# A minibinder against a coelacanth C-type lectin domain

## The starting design

The starting design is a helical minibinder of 63 residues, set against a C-type lectin domain-containing protein from Latimeria chalumnae. Every structure and binding outcome described here comes from computation rather than experiment.

Target sequence: CPTHWLLFNRSCYFFSNNKLSWWYSRVNCTSMGSHLAVITNKEEQESLRNKEKGQYWIGLNDLGSQREWKWIDGTPYNTSAVRLWQEGEPNNHGGEEQCVVVNENNKWNDISCSKTFKRICEKKSLSLI

Starting binder sequence: SNMTLAELAEFLKKYYAELKAKGKLSKEVAIGIKEIVDAAEKNLDEKAVKEAAEQVIKLAKRQ

In silico complex, binder last:
Amino acid sequence: CPTHWLLFNRSCYFFSNNKLSWWYSRVNCTSMGSHLAVITNKEEQESLRNKEKGQYWIGLNDLGSQREWKWIDGTPYNTSAVRLWQEGEPNNHGGEEQCVVVNENNKWNDISCSKTFKRICEKKSLSLI
Amino acid sequence: SNMTLAELAEFLKKYYAELKAKGKLSKEVAIGIKEIVDAAEKNLDEKAVKEAAEQVIKLAKRQ
Repeated sequence: CPTHWLLFNRSCYFFSNNKLSWWYSRVNCTSMGSHLAVITNKEEQESLRNKEKGQYWIGLNDLGSQREWKWIDGTPYNTSAVRLWQEGEPNNHGGEEQCVVVNENNKWNDISCSKTFKRICEKKSLSLI
Repeated sequence: SNMTLAELAEFLKKYYAELKAKGKLSKEVAIGIKEIVDAAEKNLDEKAVKEAAEQVIKLAKRQ
């Protein structure tokens, strides 16, 4: 992995120090040859837990169709991920919470895409071949 | 499309005005368009800006 990126299970993860909206965060991750983090299992979520304080944007959204969660890279949303949501989430508070953060409890919360948070970018680690 | 980032920024500004005039400009779409226009005007990565623009347009059409 590049300097300051963390390795887990063949992927490199970057935790930003600055805050941006989800839209700008998507642009920023893509500009680094990566994407907003795609978290498909509990082990991956736990590996990311001990990072900086704060809330972090990830690649989960329902922008294409309300309440139809999709990952930014096309990875299928797995209903077994229900344990990764903060209790009582997703609640779509105010009807415009279409983007997802990992909160300080290492759980997912749907929230307005226009709010500003740090972000987790993910890319595949370099191949040994 | 084969738009330059400058052309894309101008397209999105016009689209913003159209949506506003029709009363179809949600808060999320408005902020998304403004931030993508800003990224385009700063000549950020062309692929990244175009991908974000495609997604905000999909959101606007849904509303």

The binder presents helices 2 and 3 to one target helix and the loops nearby. On helix 2, E28 and I31 meet the target loop at S112 to S114, while E35 and D38 hydrogen-bond to target S21 and Y24, respectively. L44, in the connecting loop, rests on target Y24 and V27. On helix 3, A48 lies against target V27 and T30, and Q55, V56 and L59 gather around target W23.

Each trial modifies the reference, meaning the best design so far, and is compared with it. Substitutions always refer to the binder.

## Around target W23 and Y24

In trial 1, the binder bearing I31N/D38I/K42W is predicted to fall far short of the reference. On helix 2, I31 originally rests on target S114, D38 hydrogen-bonds to target Y24, and K42 grazes that tyrosine. The variant has no reliable placement. An isoleucine side chain cannot keep the aspartate's hydrogen bond, which may contribute, but the three effects cannot be separated.

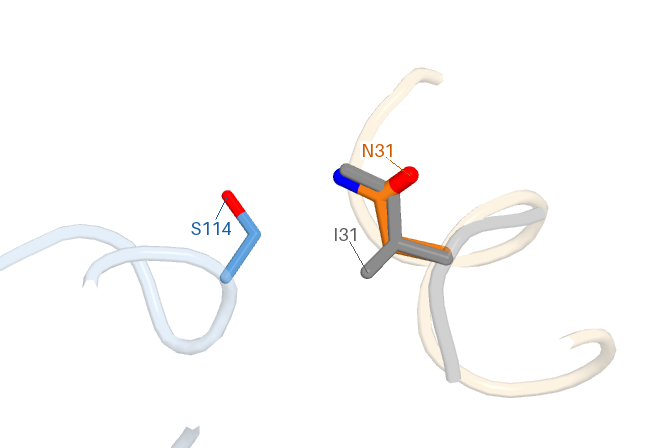
I31N beside target S114, with the old side chain in gray, the new one in orange and the target in blue. Only one of the repeated predictions is pictured each time, with dashes for its possible hydrogen bonds; only those that persist from model to model count as bonds in the text.

Trial 2 sets G32E against the reference, and the prediction is far worse. G32, on helix 2, just brushes target W23, and with glutamate there the binder finds no convincing position. Glycine has no side chain and lets a helix approach its partner closely, so a long, charged replacement probably does not fit.

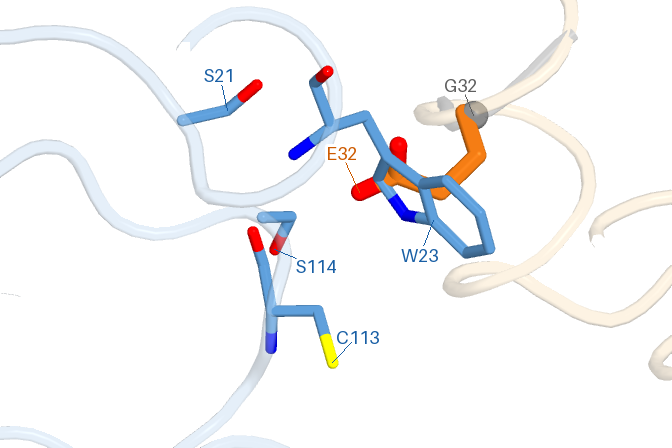
G32E laid onto the earlier design's pose, with target S21, W23, C113 and S114.

In trial 3, V56T appears to impair predicted binding. V56 on helix 3 lies against target W23, whereas the variant's placement is uncertain. Threonine has nearly the shape of valine but exchanges a methyl group for a hydroxyl, which suggests that this spot beside the indole ring needs a nonpolar surface.

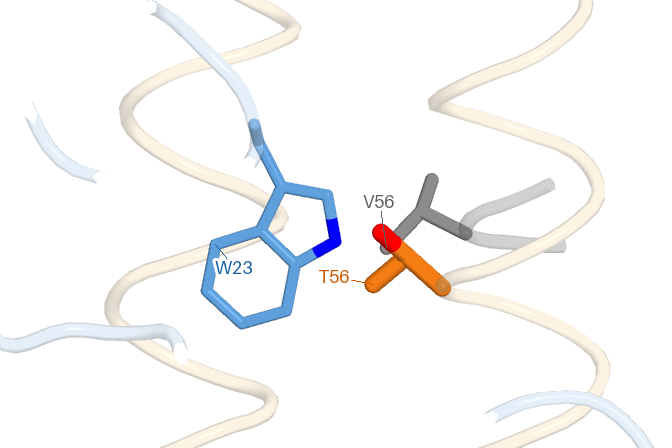
V56T beside target W23.

In trial 4, I31V/E35D within helix 2 favors predicted binding. Both side chains shorten by one carbon and keep their partners: V31 touches target S114, and D35 hydrogen-bonds to target S21 while leaning on Y24. Elsewhere, binder Q55 loses its hydrogen bond to target R26 and its contact with L63, and binder R62 loses a bond to the backbone of target D62. Shorter side chains may seat the helix more comfortably, but the contacts do not explain the gain. Both substitutions enter the reference.

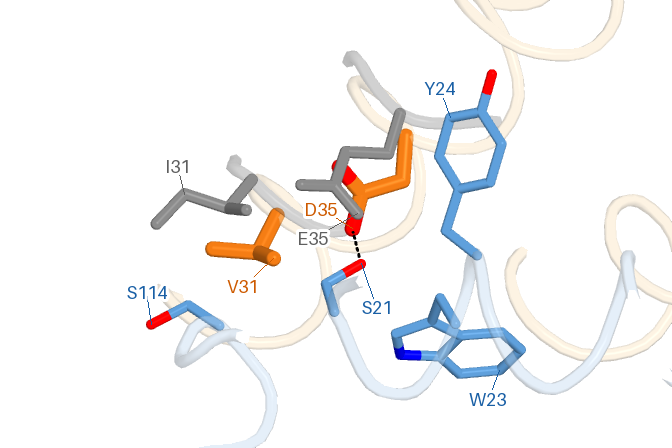
E35D and I31V with target S21, W23, Y24 and S114.

In trial 5, the binder bearing I36M is predicted to outperform the reference. I36 on helix 2 hardly reaches target W23, but M36 settles against both W23 and V27. Methionine is longer, unbranched and flexible, so it plausibly fills nonpolar space that isoleucine leaves empty. Binder Q55 also gains contact with target W22 and trades its packing against R26 for a hydrogen bond. M36 is carried forward.

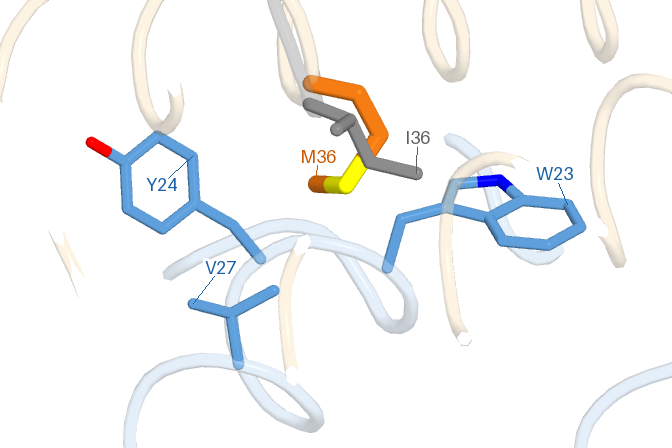
I36M with target W23, Y24 and V27.

## Along the target helix, from W22 to T30

Trial 6 compares A52L with the reference, and the computed result is worse. A52 on helix 3 lightly touches target W23, R26 and V27, and leucine makes fuller contact with W23 and R26. However, binder E28, A39 and D45 lose their packing against target C113, Y24 and S31, respectively, although D45 gains a hydrogen bond to target T30. With these neighbors, the added bulk may shift the binder at the expense of distant contacts.

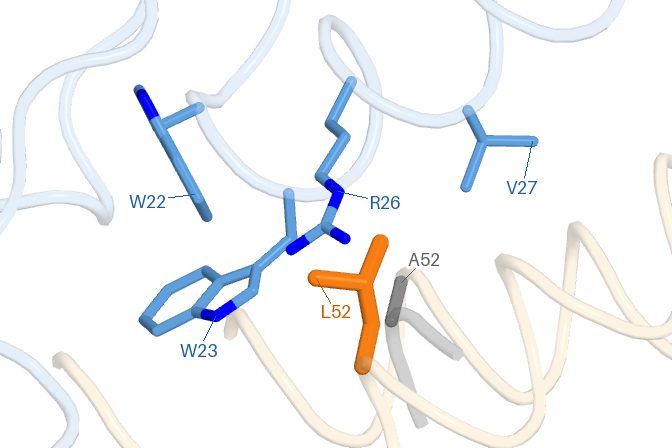
A52L with target W22, W23, R26 and V27.

In trial 7, G32E/A48V appears to impair modelled binding severely. In the reference, G32 sits at the edge of target W23 and A48 rests on target V27 and T30; the variant cannot be placed with confidence. G32E alone has already caused a large loss, so this result says little about valine at position 48.

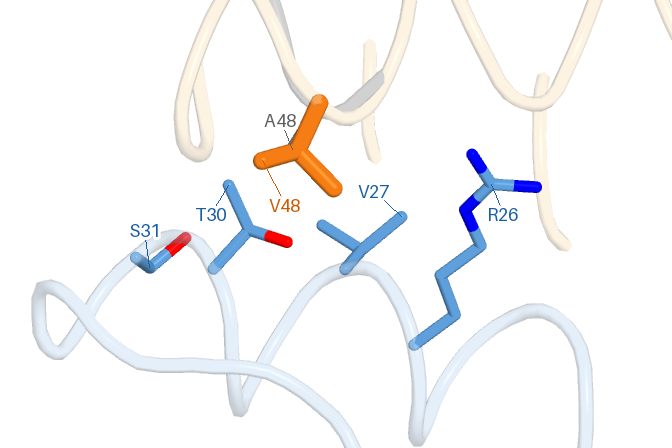
A48V laid onto the earlier design's pose, with target R26, V27, T30 and S31.

In trial 8, G32E/A48V/A52L across the binding face strongly disfavors predicted binding. Three small residues facing the target helix all grow, and no dependable arrangement emerges. The glutamate near target W23 is probably enough to account for this, masking whatever the helix 3 pair does.

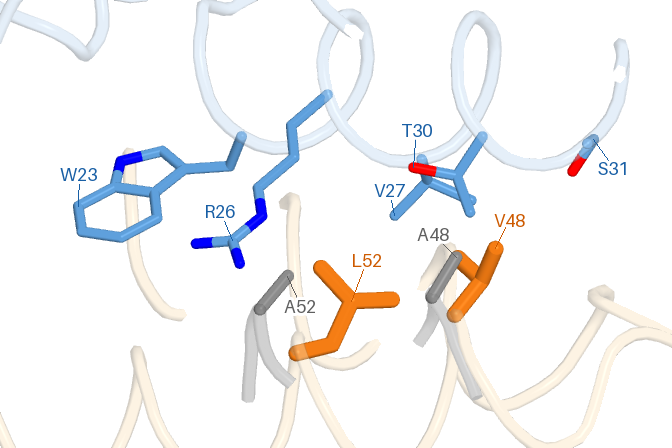
A48V and A52L laid onto the earlier design's pose, with target W23, R26, V27, T30 and S31.

In trial 9, the binder bearing G32E/N43G is predicted to perform far below the reference. N43 lies in a binder loop and has no consistent target contact. Glycine there should loosen the loop, but the complex remains poorly defined, so any added flexibility seems unable to compensate for glutamate at position 32.

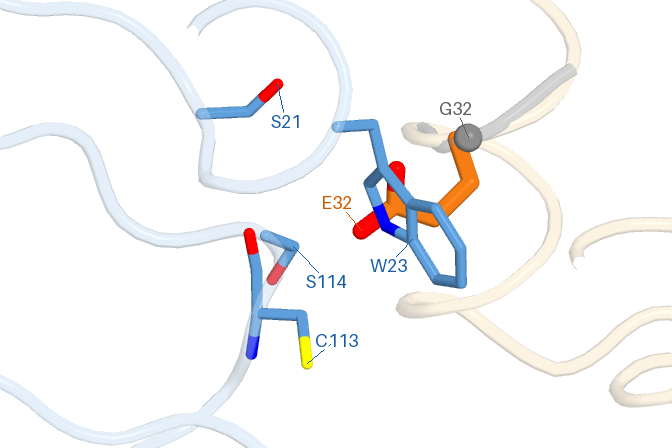
G32E superimposed on the earlier design's pose, near target S21, W23, C113 and S114.

Trial 10 sets E28D/G32N/A52T against the reference, with a far worse prediction. Binder E28 hydrogen-bonds to target S112 and the backbone of C113, and the shorter aspartate may not reach them. Threonine at position 52 brings a branched, polar group near target W23. With no trustworthy placement the cause stays open, although the result fits the idea that even an uncharged side chain crowds position 32.

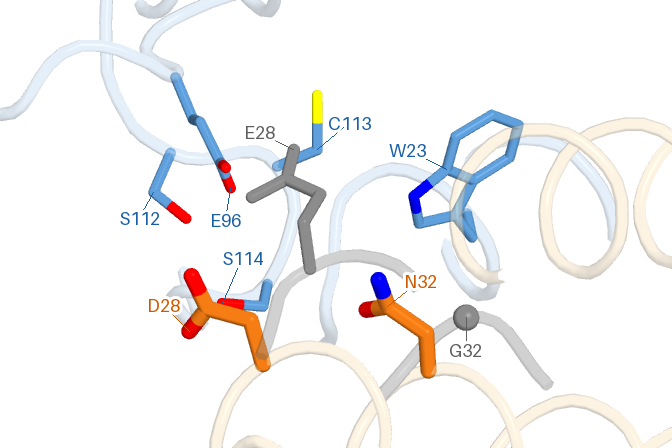
E28D and G32N with target W23, E96, S112, C113 and S114.

In trial 11, A48V/A52L/Q55H appears to improve predicted binding. The three positions occupy successive turns of helix 3. V48 contacts target R26 and V27, where alanine met V27 and T30. L52 replaces a glancing touch with packing against target W22, W23 and R26. H55 keeps glutamine's contacts with target W23 and L63 but gives up W22 and the hydrogen bond to R26. Elsewhere, binder D45 gains target T30, binder E28 loses target C113, and binder M36 loses target V27.

A52L alone was unfavorable in this same reference, so its value seems to depend on its neighbors. Perhaps histidine leaves room near target W22 and R26 for leucine to fill, though no variant isolates that effect. All three substitutions enter the reference together.

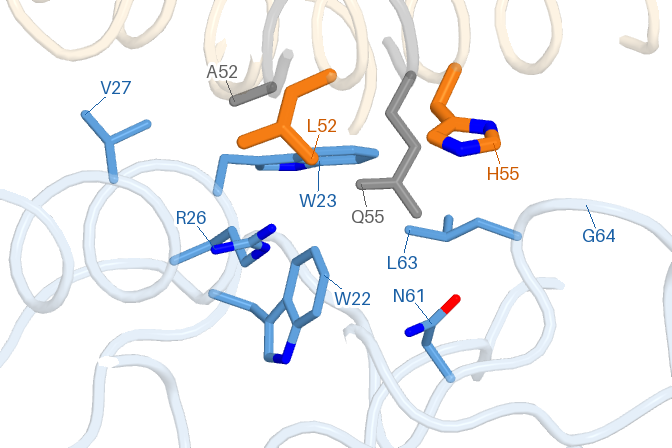
Q55H and A52L with target W22, W23, R26, V27, N61, L63 and G64.

## The target loops and the adjoining helix face

In trial 12, E28N/D35I/H55Q within the binding region strongly disfavors computed binding. Position 28 leaves target S114 to hydrogen-bond with Q98. I35 lies against target W23 and Y24 but cannot make the aspartate's bond to S21. Q55 recovers the bond to target R26 while losing histidine's contacts with W23 and L63. Among other shifts, binder E51 gains a salt bridge to target R26, and binder D38 and V49 lose packing against target Y24 and V27. The new polar contacts apparently do not repay the losses, for which no single substitution can be blamed.

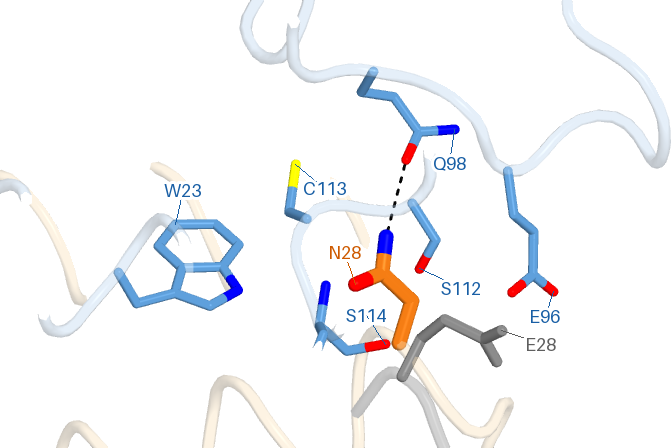
E28N with target W23, E96, Q98, S112, C113 and S114.

In trial 13, the binder bearing E28R/V31I/Q63N is predicted to trail the reference by a wide margin. Where E28 only rested on target S114, R28 forms a salt bridge with target E96 and a backbone hydrogen bond to S114. I31 touches target S114 as valine did, and position 63 still only skims target E96. These contacts do not explain the loss. An attractive charge pair evidently does not guarantee a better prediction.

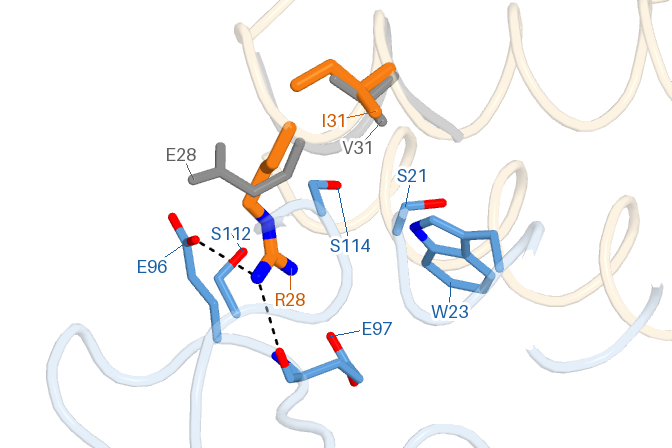
E28R and V31I with target S21, W23, E96, E97, S112 and S114.

Trial 14 compares G32E with the current reference, and the prediction is far worse. Glycine still lies just within reach of target W23, and glutamate again leaves the binder without a credible placement. The substitutions adopted since trial 2 seem to have opened no room here.

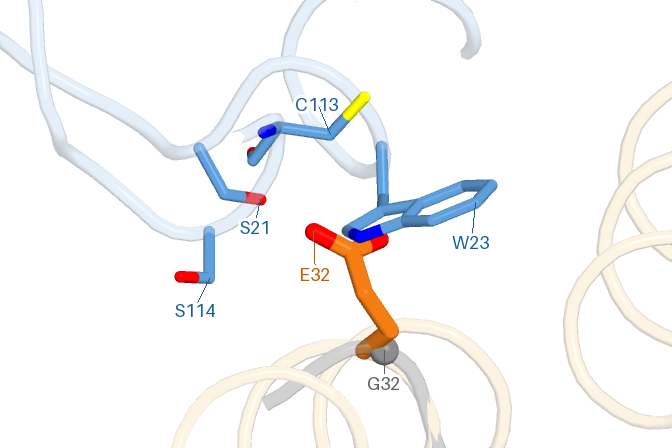
G32E overlaid on the earlier design's pose, alongside target S21, W23, C113 and S114.

In trial 15, L59K appears to have little effect on predicted binding. L59 on helix 3 now only grazes target W23, E96 and Q98. Lysine hydrogen-bonds to target Q98, and binder E28 gains bonds to target S112 and S114. This polar edge seems to tolerate either side chain, perhaps because exposed hydrogen bonds mostly replace bonds to water. The reference keeps L59.

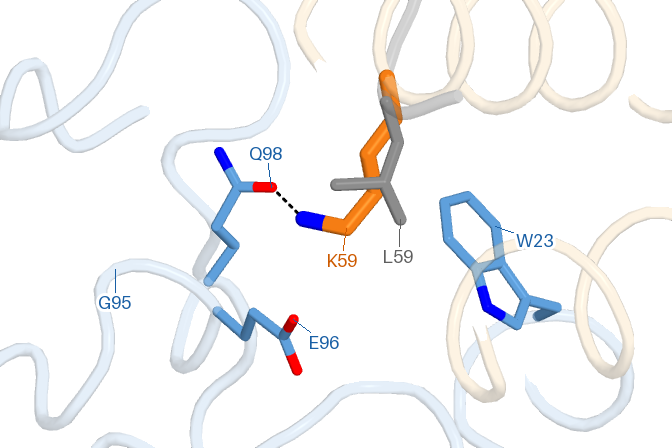
L59K with target W23, G95, E96 and Q98.

In trial 16, L52I within helix 3 disfavors predicted binding. Isoleucine retains target W23 and R26 but loses leucine's contact with W22, and binder H55 no longer rests on target W23. Binder E28 gains hydrogen bonds to target S112 and S114 without making up the difference. The two side chains have the same size, so shape is the likely cause: isoleucine branches closer to the backbone and may fit this space less well.

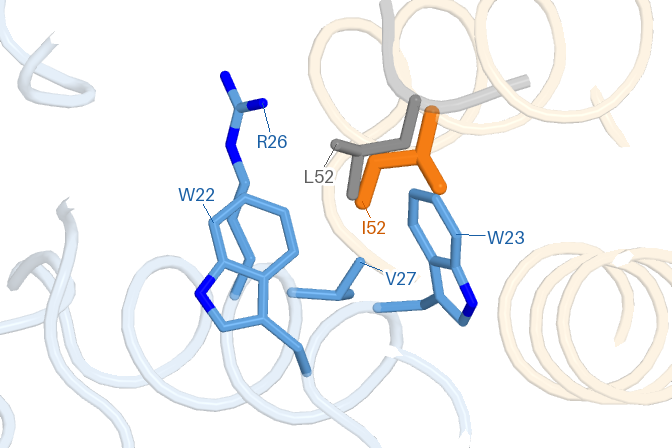
L52I with target W22, W23, R26 and V27.

In trial 17, the binder bearing M36L/D38M/V48W is predicted to do far worse than the reference. Beforehand, M36 contacts target W23, D38 both touches and hydrogen-bonds to target Y24, and V48 meets target R26 and V27. Afterward, no reliable complex emerges. Leucine has less reach than methionine, methionine cannot replace the aspartate's bond, and tryptophan may be too bulky, so any of the three could contribute.

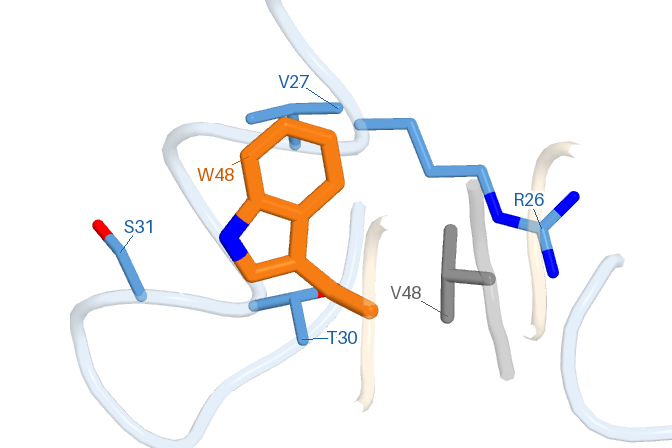
V48W with target R26, V27, T30 and S31.

## The whole interface

The best design is the one from trial 11, carrying I31V/E35D/I36M/A48V/A52L/Q55H. It is predicted to bind far better than the starting design, and its interface is modelled with confidence.

Final binder sequence: SNMTLAELAEFLKKYYAELKAKGKLSKEVAVGIKDMVDAAEKNLDEKVVKELAEHVIKLAKRQ

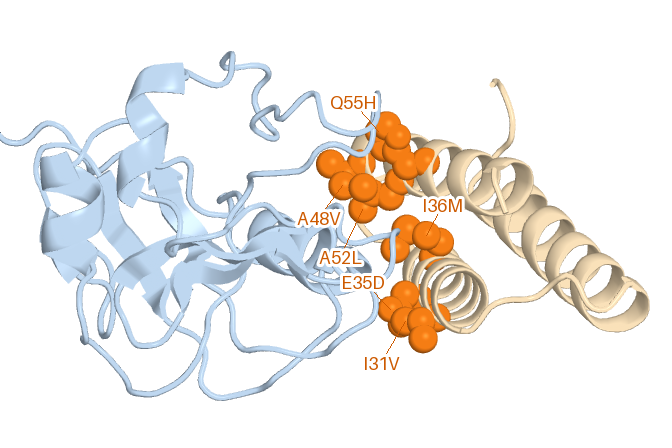
The whole final complex, with the target in pale blue, the binder in pale orange and the side chains that differ from the start as orange spheres.

The predictions favor a binder that surrounds target W23 with closely fitting, mostly nonpolar side chains: flexible methionine at 36, leucine at 52, a histidine ring at 55 and valine at 56. Leucine at 52 is favored in company with V48 and H55, but not alone. Binder L44, V48 and V49 extend this nonpolar surface over target V27.

Around that center, the favored design has a small nonpolar residue at 31 against target S114, and short hydrogen-bond acceptors at 35 and 38 for target S21 and Y24. Binder R62 pairs with target E96 and Q98, although no trial tests its contribution, and position 59 accepts either leucine or lysine.

The predictions also favor keeping glycine at 32, where glutamate fares very poorly in every background tried. They argue against a hydroxyl at 56 and isoleucine at 52 and, less certainly because other substitutions came along, against replacing E28, making 35 or 38 nonpolar, or putting a large aromatic at 48. Overall, they favor a close fit around target W23 over extra polar contacts at the rim.